Reshaping a minibinder for a fungal NAD(P)-binding protein

A protein surface built largely from loops poses an awkward chemical problem. Its exposed polar groups are already satisfied by water, and a binder must make up for the water it displaces. The site considered here, on a fungal NAD(P)-binding protein, combines a proline-rich loop with shorter loop segments, the start of a helix and a nearby tyrosine.

The target sequence, which may be one domain of the protein, is: MASSIPVILCGRTEGIGAGVIEALKPEIEVIHFILTPEAGKNQIPALLKGDKNVLSDSGLGSKNYERTAEALLLGAGYSEEEIEEMREASKEVKGVPWLRPDTEKPAPPLGPEYGKALVARIKETMNGLAEKGEMGQDAVVWY

The starting binder, 64 residues long, is: SVKKEIKRLKKLSPDELAKEQAKLAAKMKAAGKPTEDEKQLYTFMYKQYMGKPPPPGQFEYVLQ

Predicted complex (target, then binder):
């Protein structure tokens, strides 16, 4: 029963993304990493439908496409319009939570400490969703 | 000058910008306080990466 939660990670920097992926283990498995909103509009719907042949623009992620993501984790730096476009492209697939960072919270300097802070906040938020039975809902959730 | 630095920083990739921000933050933390020029540069880099200005308490967080 102690299995990881498979997720998609969207981030603007692969350096921070790589550290976040490592720090999320073992509880959370990032199967696929997305850099740009354009890639997200195309790849997220396919991944949520269970498409095993989605090509990635990044070397990051386990690429364990036998698993289907149960959440989207987003970093900072995506506009509201970009988020809406990605969500609109995915509106007809089974819903999962889209975790977005609460930008009203101070953050450590970018780099390893920034990634660690985000991971702690993501894990707390996902544990809360799981406890409430809310992992199957299409919602933006702030972490 | 701050204006020259901002022109340089605008051309950086997100990965390069993250490294520059971390470097400046480390310098400010080691000094115990930011200079006014450093505040301007940090604020610019924060907005460029995060899409929004620094929230209240951001500099105090960095200096801890």
């Amino acid at each position: 029963m102690a299995s990881s939660i498979p997720v998609i990670l969207c981030g603007r920097t692969e350096g921070i993304g790589a550290g976040v992926i490592e720090a999320l283990k073992p509880e959370i498995e990032v199967i696929h990493f997305i850099l740009t909103p354009e890639a997200g509009k195309n790849q997220i719907p396919a991944l949520l439908k269970g498409d095993k042949n989605v090509l990635s623009d990044s070397g990051l992620g386990s690429k364990n496409y036998e698993r289907t993501a149960e959440a989207l984790l987003l970093g900072a730096g995506y506009s509201e319009e970009e988020i809406e476009e990605m969500r609109e492209a995915s509106k007809e697939v089974k819903g999962v939570p889209w975790l977005r960072p609460d930008t009203e919270k101070p953050a450590p300097p970018l780099g390893p400490e920034y990634g660690k802070a985000l991971v702690a906040r993501i894990k707390e938020t996902m544990n809360g969703l799981a406890e409430k039975g809310e992992m199957g809902q299409d919602a933006v959730v702030w972490y | 000058s701050v204006k020259k630095e901002i022109k340089r920083l605008k051309k950086l990739s997100p990965d390069e910008l993250a490294k520059e921000q971390a470097k400046l933050a480390a310098k400010m933390k080691a000094a115990g306080k930011p200079t006014e020029d450093e505040k301007q540069l940090y604020t610019f880099m924060y907005k460029q990466y995060m899409g929004k200005p620094p929230p209240p308490g951001q500099f105090e967080y960095v200096l801890q």

All structures and binding effects described here are computed predictions, not experimental measurements. Each mutant is made from the best design so far, called the baseline, and compared with it. Edits always refer to binder residues.

The first mutant is Asp15Asn/Tyr49Ile. Asp15, in the binder's second helix, rests against target Thr13, while Tyr49, in the third, hydrogen-bonds to that threonine and touches both it and target Leu110. With these edits in place, the binder is predicted to bind far worse. No reliable bound arrangement emerges. Losing either the charge or the aromatic ring could be responsible.

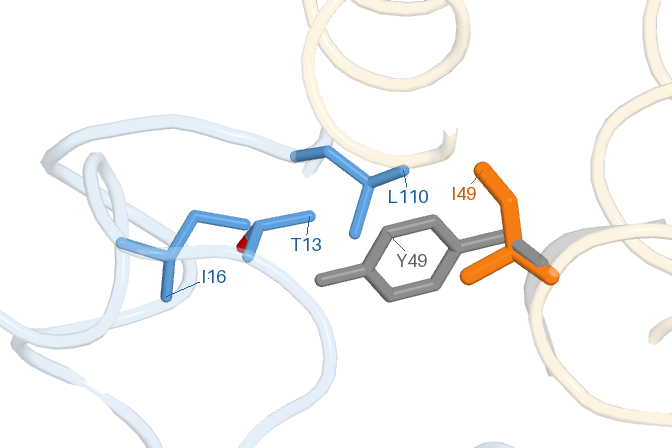
Tyr49Ile, overlaid on the baseline pose, is shown with the old side chain in gray, the new one in orange and target Thr13, Ile16 and Leu110 in blue. Dashes in these pictures mark polar contacts in a single prediction; a bond that most other predictions lack is treated as absent in the text.

In Gln21Phe/Tyr49Phe/Gln58Glu, three hydrogen-bonding residues change together. Binder Gln21 bonds to the backbone of target Leu110, Tyr49 to target Thr13, and Gln58, in the fourth helix, to the backbone of target Ala107. This mutant shows a large loss in predicted affinity. Its position on the target is uncertain, and disturbing several polar attachments at once may cost too much.

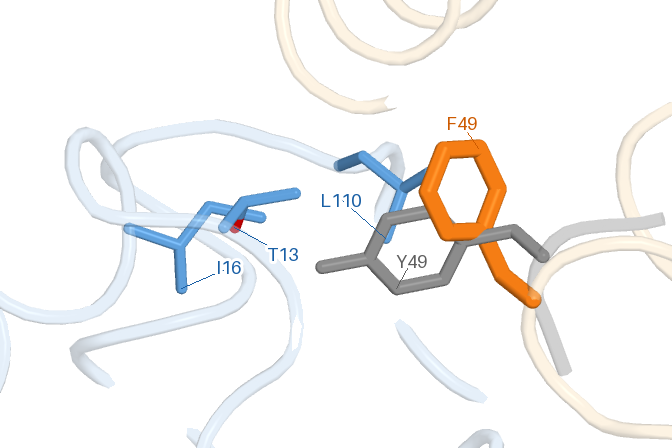
Tyr49Phe is overlaid on the baseline pose beside target Thr13, Ile16 and Leu110.

Ala18Arg/Lys52Arg/Tyr61Arg introduces three arginines. In the baseline, binder Ala18 meets target Leu110, the loop residue Lys52 grazes target Thr103, and Tyr61 lies along target Pro106, Ala107 and Pro108. The target is expected to find this mutant a much looser partner. No dependable contacts can be assigned, but long, charged side chains seem poorly matched to the nonpolar surfaces facing positions 18 and 61.

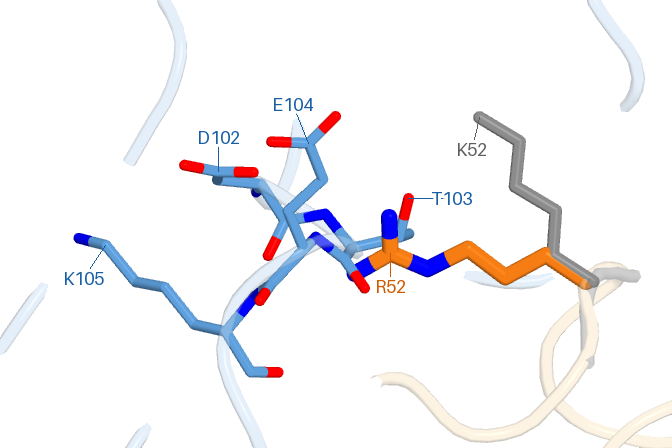
Lys52Arg is overlaid on the baseline pose near target Asp102, Thr103, Glu104 and Lys105.

Tyr49Phe alone removes the hydroxyl that bonds to target Thr13 and preserves the ring. With this edit, the binder is predicted to bind about as well as before, and the baseline stays unchanged. Phe49 still sits against target Thr13 and Leu110. The hydrogen bond apparently contributes little net benefit, as often happens when water can satisfy the same groups.

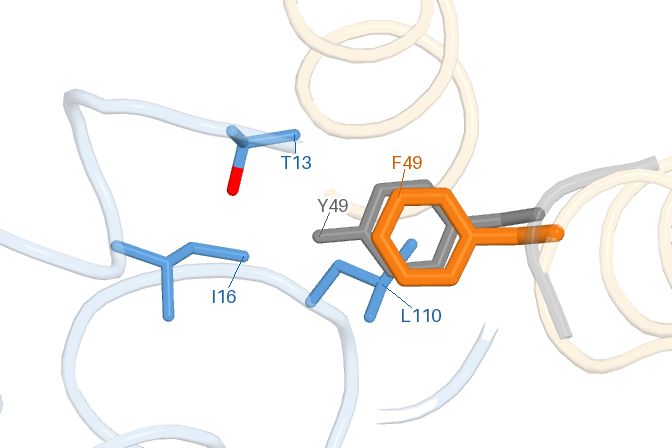
Tyr49Phe is shown with target Thr13, Ile16 and Leu110.

Ala18Leu/Gln21Met/Met50Arg alters two binder residues that touch target Leu110, along with a third-helix methionine that touches target Tyr114. The computed result is a steep loss in affinity, with no convincing complex. Crowding at 18, a lost backbone hydrogen bond at 21 and a charge in nonpolar surroundings at 50 are all possible causes.

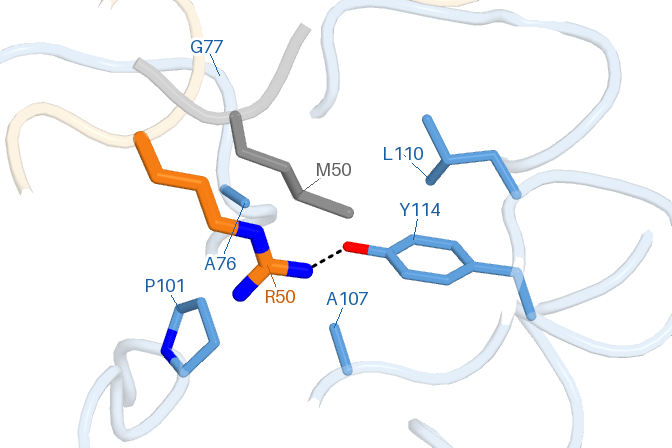
Met50Arg is shown among target Ala76, Gly77, Pro101, Ala107, Leu110 and Tyr114.

Met50Trp replaces the flexible side chain beside target Tyr114 with a rigid double ring. If this edit is built in, the target is predicted to find the binder a far looser partner. The mutant has no well-defined placement. Since only one residue changes, position 50 is clearly sensitive, perhaps because the available space cannot hold an indole.

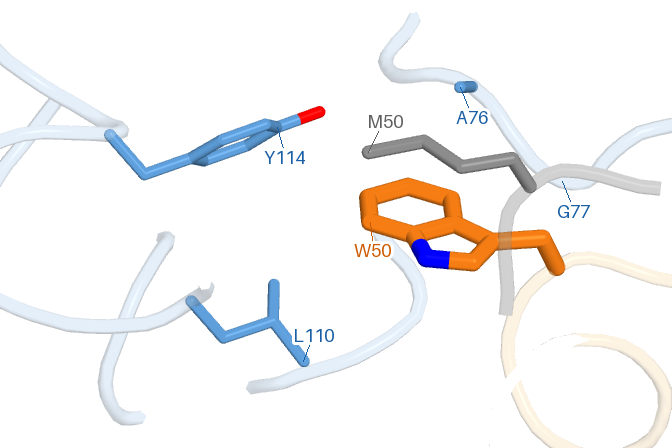
Met50Trp is shown with target Ala76, Gly77, Leu110 and Tyr114.

Tyr49Phe/Met50Phe/Lys52Tyr changes the ring facing target Thr13 and Leu110, the methionine on target Tyr114 and the lysine that brushes target Thr103. With these edits, the binder is predicted to bind better, and all three enter the baseline. Phe49 keeps its packing, Phe50 reaches target Ala76, Ala107 and Leu110 as well as Tyr114, and Tyr52 settles against Thr103. Because Tyr49Phe alone is neutral, fuller packing at 50, 52 or both is the likely explanation, although their shares cannot be separated.

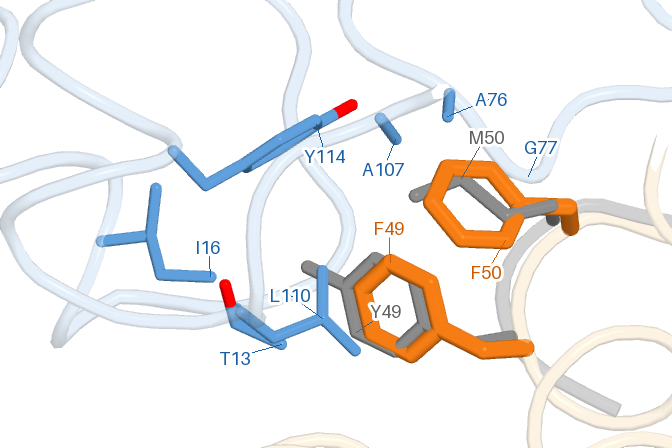
Tyr49Phe and Met50Phe are shown with target Thr13, Ile16, Ala76, Gly77, Ala107, Leu110 and Tyr114.

The next mutant is Gln21Phe/Tyr52His/Tyr61Glu. The outgoing residues contact, respectively, target Leu110, Thr103 and the stretch from Pro106 to Pro108. Set against the baseline, it shows a large drop in modelled affinity and lacks a trustworthy bound structure. Phenylalanine cannot supply the side-chain hydrogen bond at 21, and glutamate offers prolines no broad nonpolar face, so either edit may contribute.

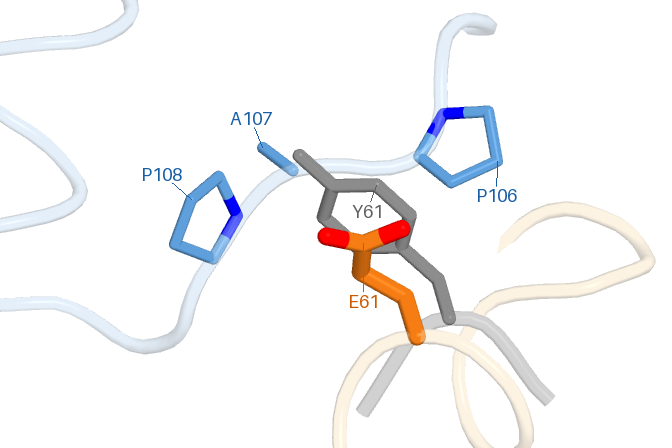
Tyr61Glu is shown beside target Pro106, Ala107 and Pro108.

Gln21Glu/Tyr61Phe edits the glutamine bonded to the backbone of target Leu110 and the fourth-helix ring lying on target Pro106, Ala107 and Pro108. The target is expected to find this mutant a tighter partner, and both edits are carried forward. Glu21 retains the hydrogen bond and packing, while Phe61 covers the same stretch of loop. The contacts therefore do not explain the gain. One possibility is that a carboxylate accepts a backbone hydrogen bond more strongly than an amide does.

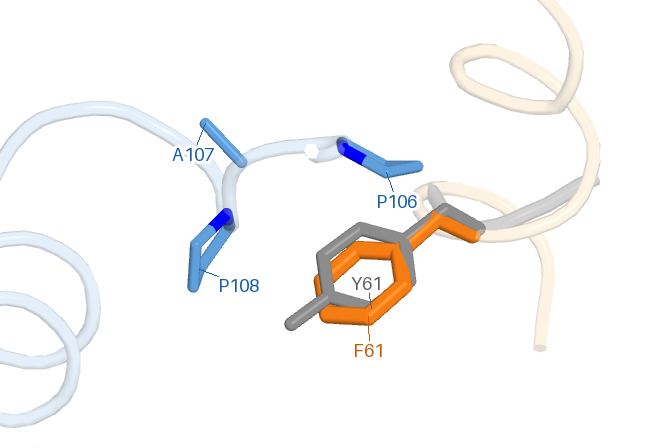
Tyr61Phe is shown beside target Pro106, Ala107 and Pro108.

Ala25Val enlarges a second-helix residue that touches target Pro109. With valine in place, the binder is predicted to bind far better, and this mutant becomes the baseline. Val25 meets the same proline, but contacts shift elsewhere. Binder Asp15 gains a hydrogen bond to the backbone of target Glu14, binder Gln58 moves its packing from target Pro106 to Ala107, and binder Pro55 leaves target Glu104. The branched side chain probably covers the proline more fully and may adjust how the whole binder sits.

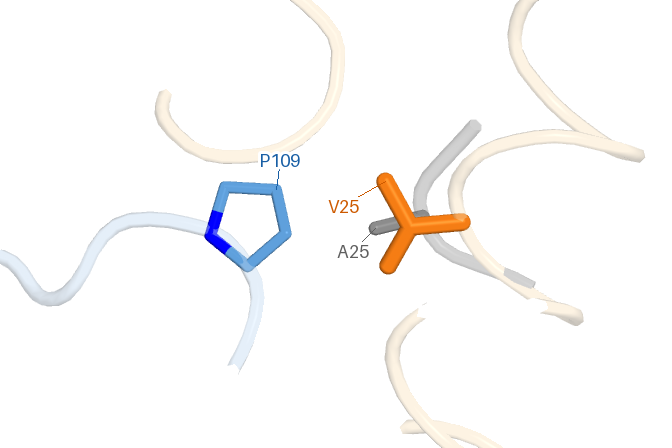
Ala25Val is shown against target Pro109.

Asp15Asn exchanges a carboxylate for a neutral amide of similar size. In the current baseline, Asp15 touches target Thr13 and hydrogen-bonds to the backbone of target Glu14 and Gly15. This mutant shows a large loss in computed affinity. Asn15 only skims Thr13 and Gly15, although binder Val62 gains contact with target Pro108. Glu14 and Gly15 begin a helix, where free backbone NH groups and a partial positive charge commonly favor an anion. That would explain why matching the shape is insufficient.

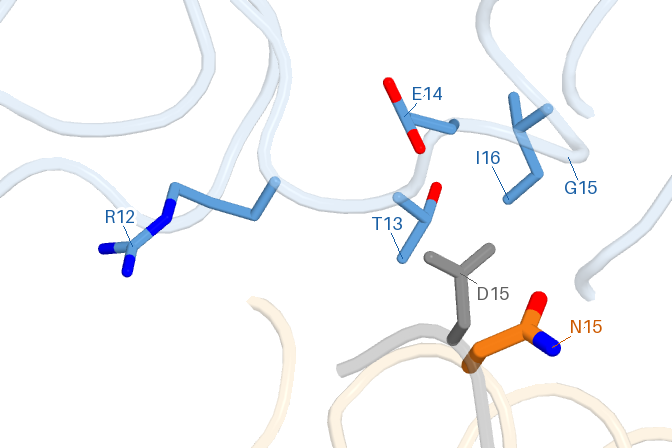
Asp15Asn is shown with target Arg12, Thr13, Glu14, Gly15 and Ile16.

Asp15Tyr puts an aromatic ring in place of the same backbone-bonded aspartate. The target is predicted to find this a much looser partner. Tyr15 makes no lasting contact, binder Pro14 loses target Arg12, and binder Phe49 loses target Thr13. Meanwhile, binder Pro55 and Gln58 regain target Glu104 and Pro106, respectively. Without its carboxylate, the binder seems to ease away from the start of the target helix.

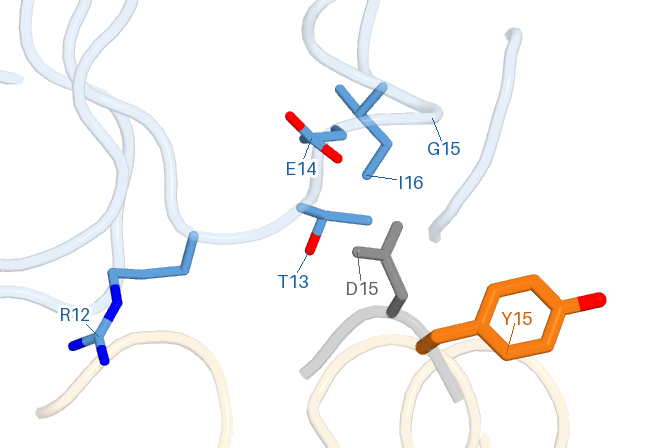
Asp15Tyr is shown along the target segment from Arg12 to Ile16.

Asp15Arg reverses the charge facing the backbone of target Glu14 and Gly15. With this edit, the binder is expected to bind far worse. Arg15 scarcely reaches target Thr13, and added contacts from binder Pro55, Gln58 and Val62 to the proline-rich loop do not compensate. A neutral amide, an aromatic ring and a cation all fare poorly here, which suggests that the site depends on a negatively charged hydrogen-bond acceptor.

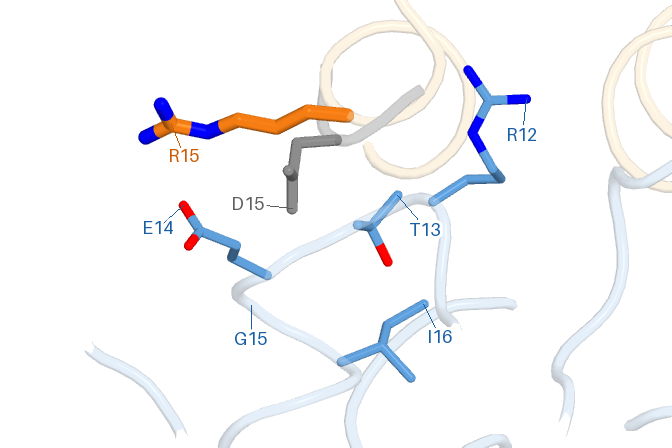
Asp15Arg is shown along the target segment from Arg12 to Ile16.

Ala18Glu/Glu38Asp/Tyr52Asp places acids where the binder touches target Leu110 and Thr103, and shortens Glu38, a third-helix residue with no persistent target contact. This mutant shows a severe loss in predicted affinity, and no credible complex results. A charge pressed against the leucine or the loss of the ring at 52 seems a likelier cause than the conservative edit at 38.

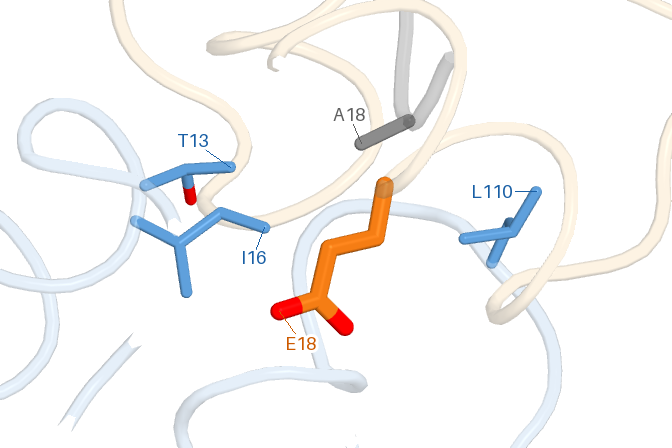
Ala18Glu is shown near target Thr13, Ile16 and Leu110.

Phe50Thr substitutes a small, polar side chain for the ring that contacts target Ala76, Ala107, Leu110 and Tyr114. The target is expected to find this mutant a far looser partner. Its bound position is unresolved, but threonine is probably too short to span those residues. Taken with Met50Trp, the result suggests a nonpolar pocket that needs filling yet has limited room.

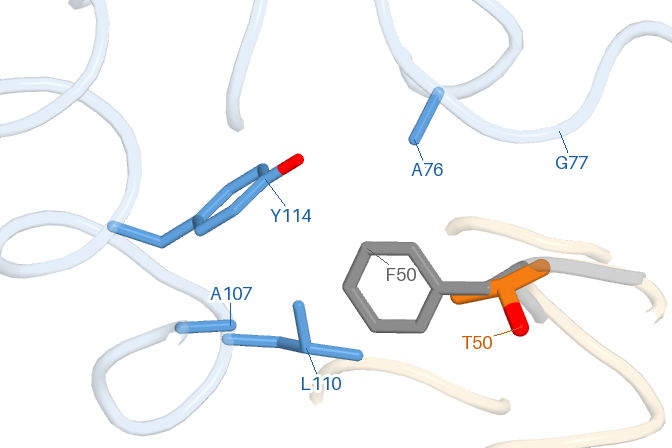
Phe50Thr is overlaid on the baseline pose among target Ala76, Gly77, Ala107, Leu110 and Tyr114.

Phe49Tyr/Phe50Trp/Tyr52Phe exchanges one aromatic residue for another at each position. The old rings rest, respectively, on target Thr13 and Leu110, in the pocket beside target Tyr114, and on target Thr103. With these edits, the binder is predicted to bind much worse and cannot be placed reliably. Trp50 is the leading suspect, since it is harmful alone in the starting design, whereas tyrosine and phenylalanine at 49 perform alike there. An effect at 52 cannot be excluded.

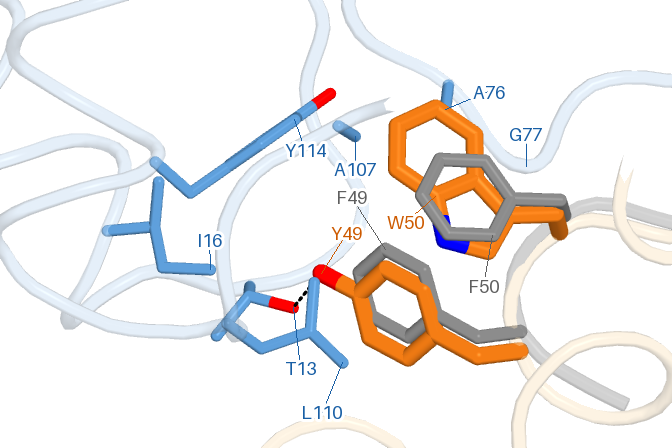
Phe50Trp and Phe49Tyr are shown with target Thr13, Ile16, Ala76, Gly77, Ala107, Leu110 and Tyr114.

The best design overall carries Gln21Glu/Ala25Val/Tyr49Phe/Met50Phe/Lys52Tyr/Tyr61Phe. It is predicted to bind far better than the starting binder, and its interface is modelled with confidence.

Its sequence is: SVKKEIKRLKKLSPDELAKEEAKLVAKMKAAGKPTEDEKQLYTFMYKQFFGYPPPPGQFEFVLQ

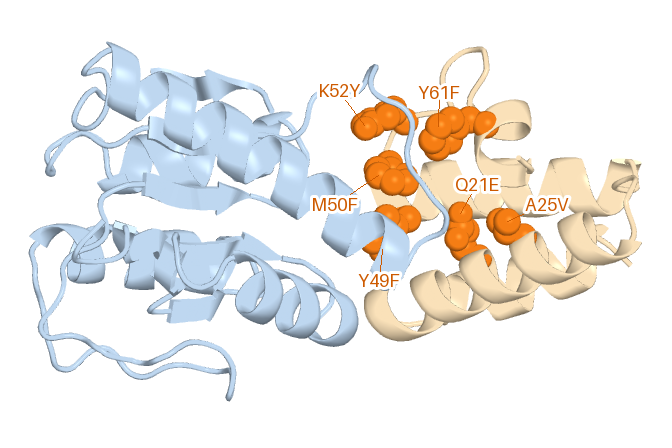
The whole final complex is shown with the target in pale blue, the binder in pale orange and the side chains that differ from the start as orange spheres.

For this target, the predictions favor hydrogen bonds to exposed backbone combined with closely fitted nonpolar packing. The clearest preferences are for aspartate at binder position 15, facing the backbone of target Glu14 and Gly15; valine at 25, against target Pro109; and phenylalanine at 50, among target Ala76, Ala107, Leu110 and Tyr114. At 49, a ring lies against target Thr13 and Leu110, and its hydroxyl appears dispensable.

With less certainty, because the evidence comes from combined edits, the predictions favor a small residue at 18 and glutamate at 21 beside target Leu110, tyrosine at 52 on target Thr103, glutamine at 58 bonded to the backbone of target Ala107, and phenylalanine at 61 along the prolines. They argue against removing the carboxylate at 15, against a side chain as bulky as tryptophan or as small and polar as threonine at 50, and, more tentatively, against charges at 18, 50 and 61.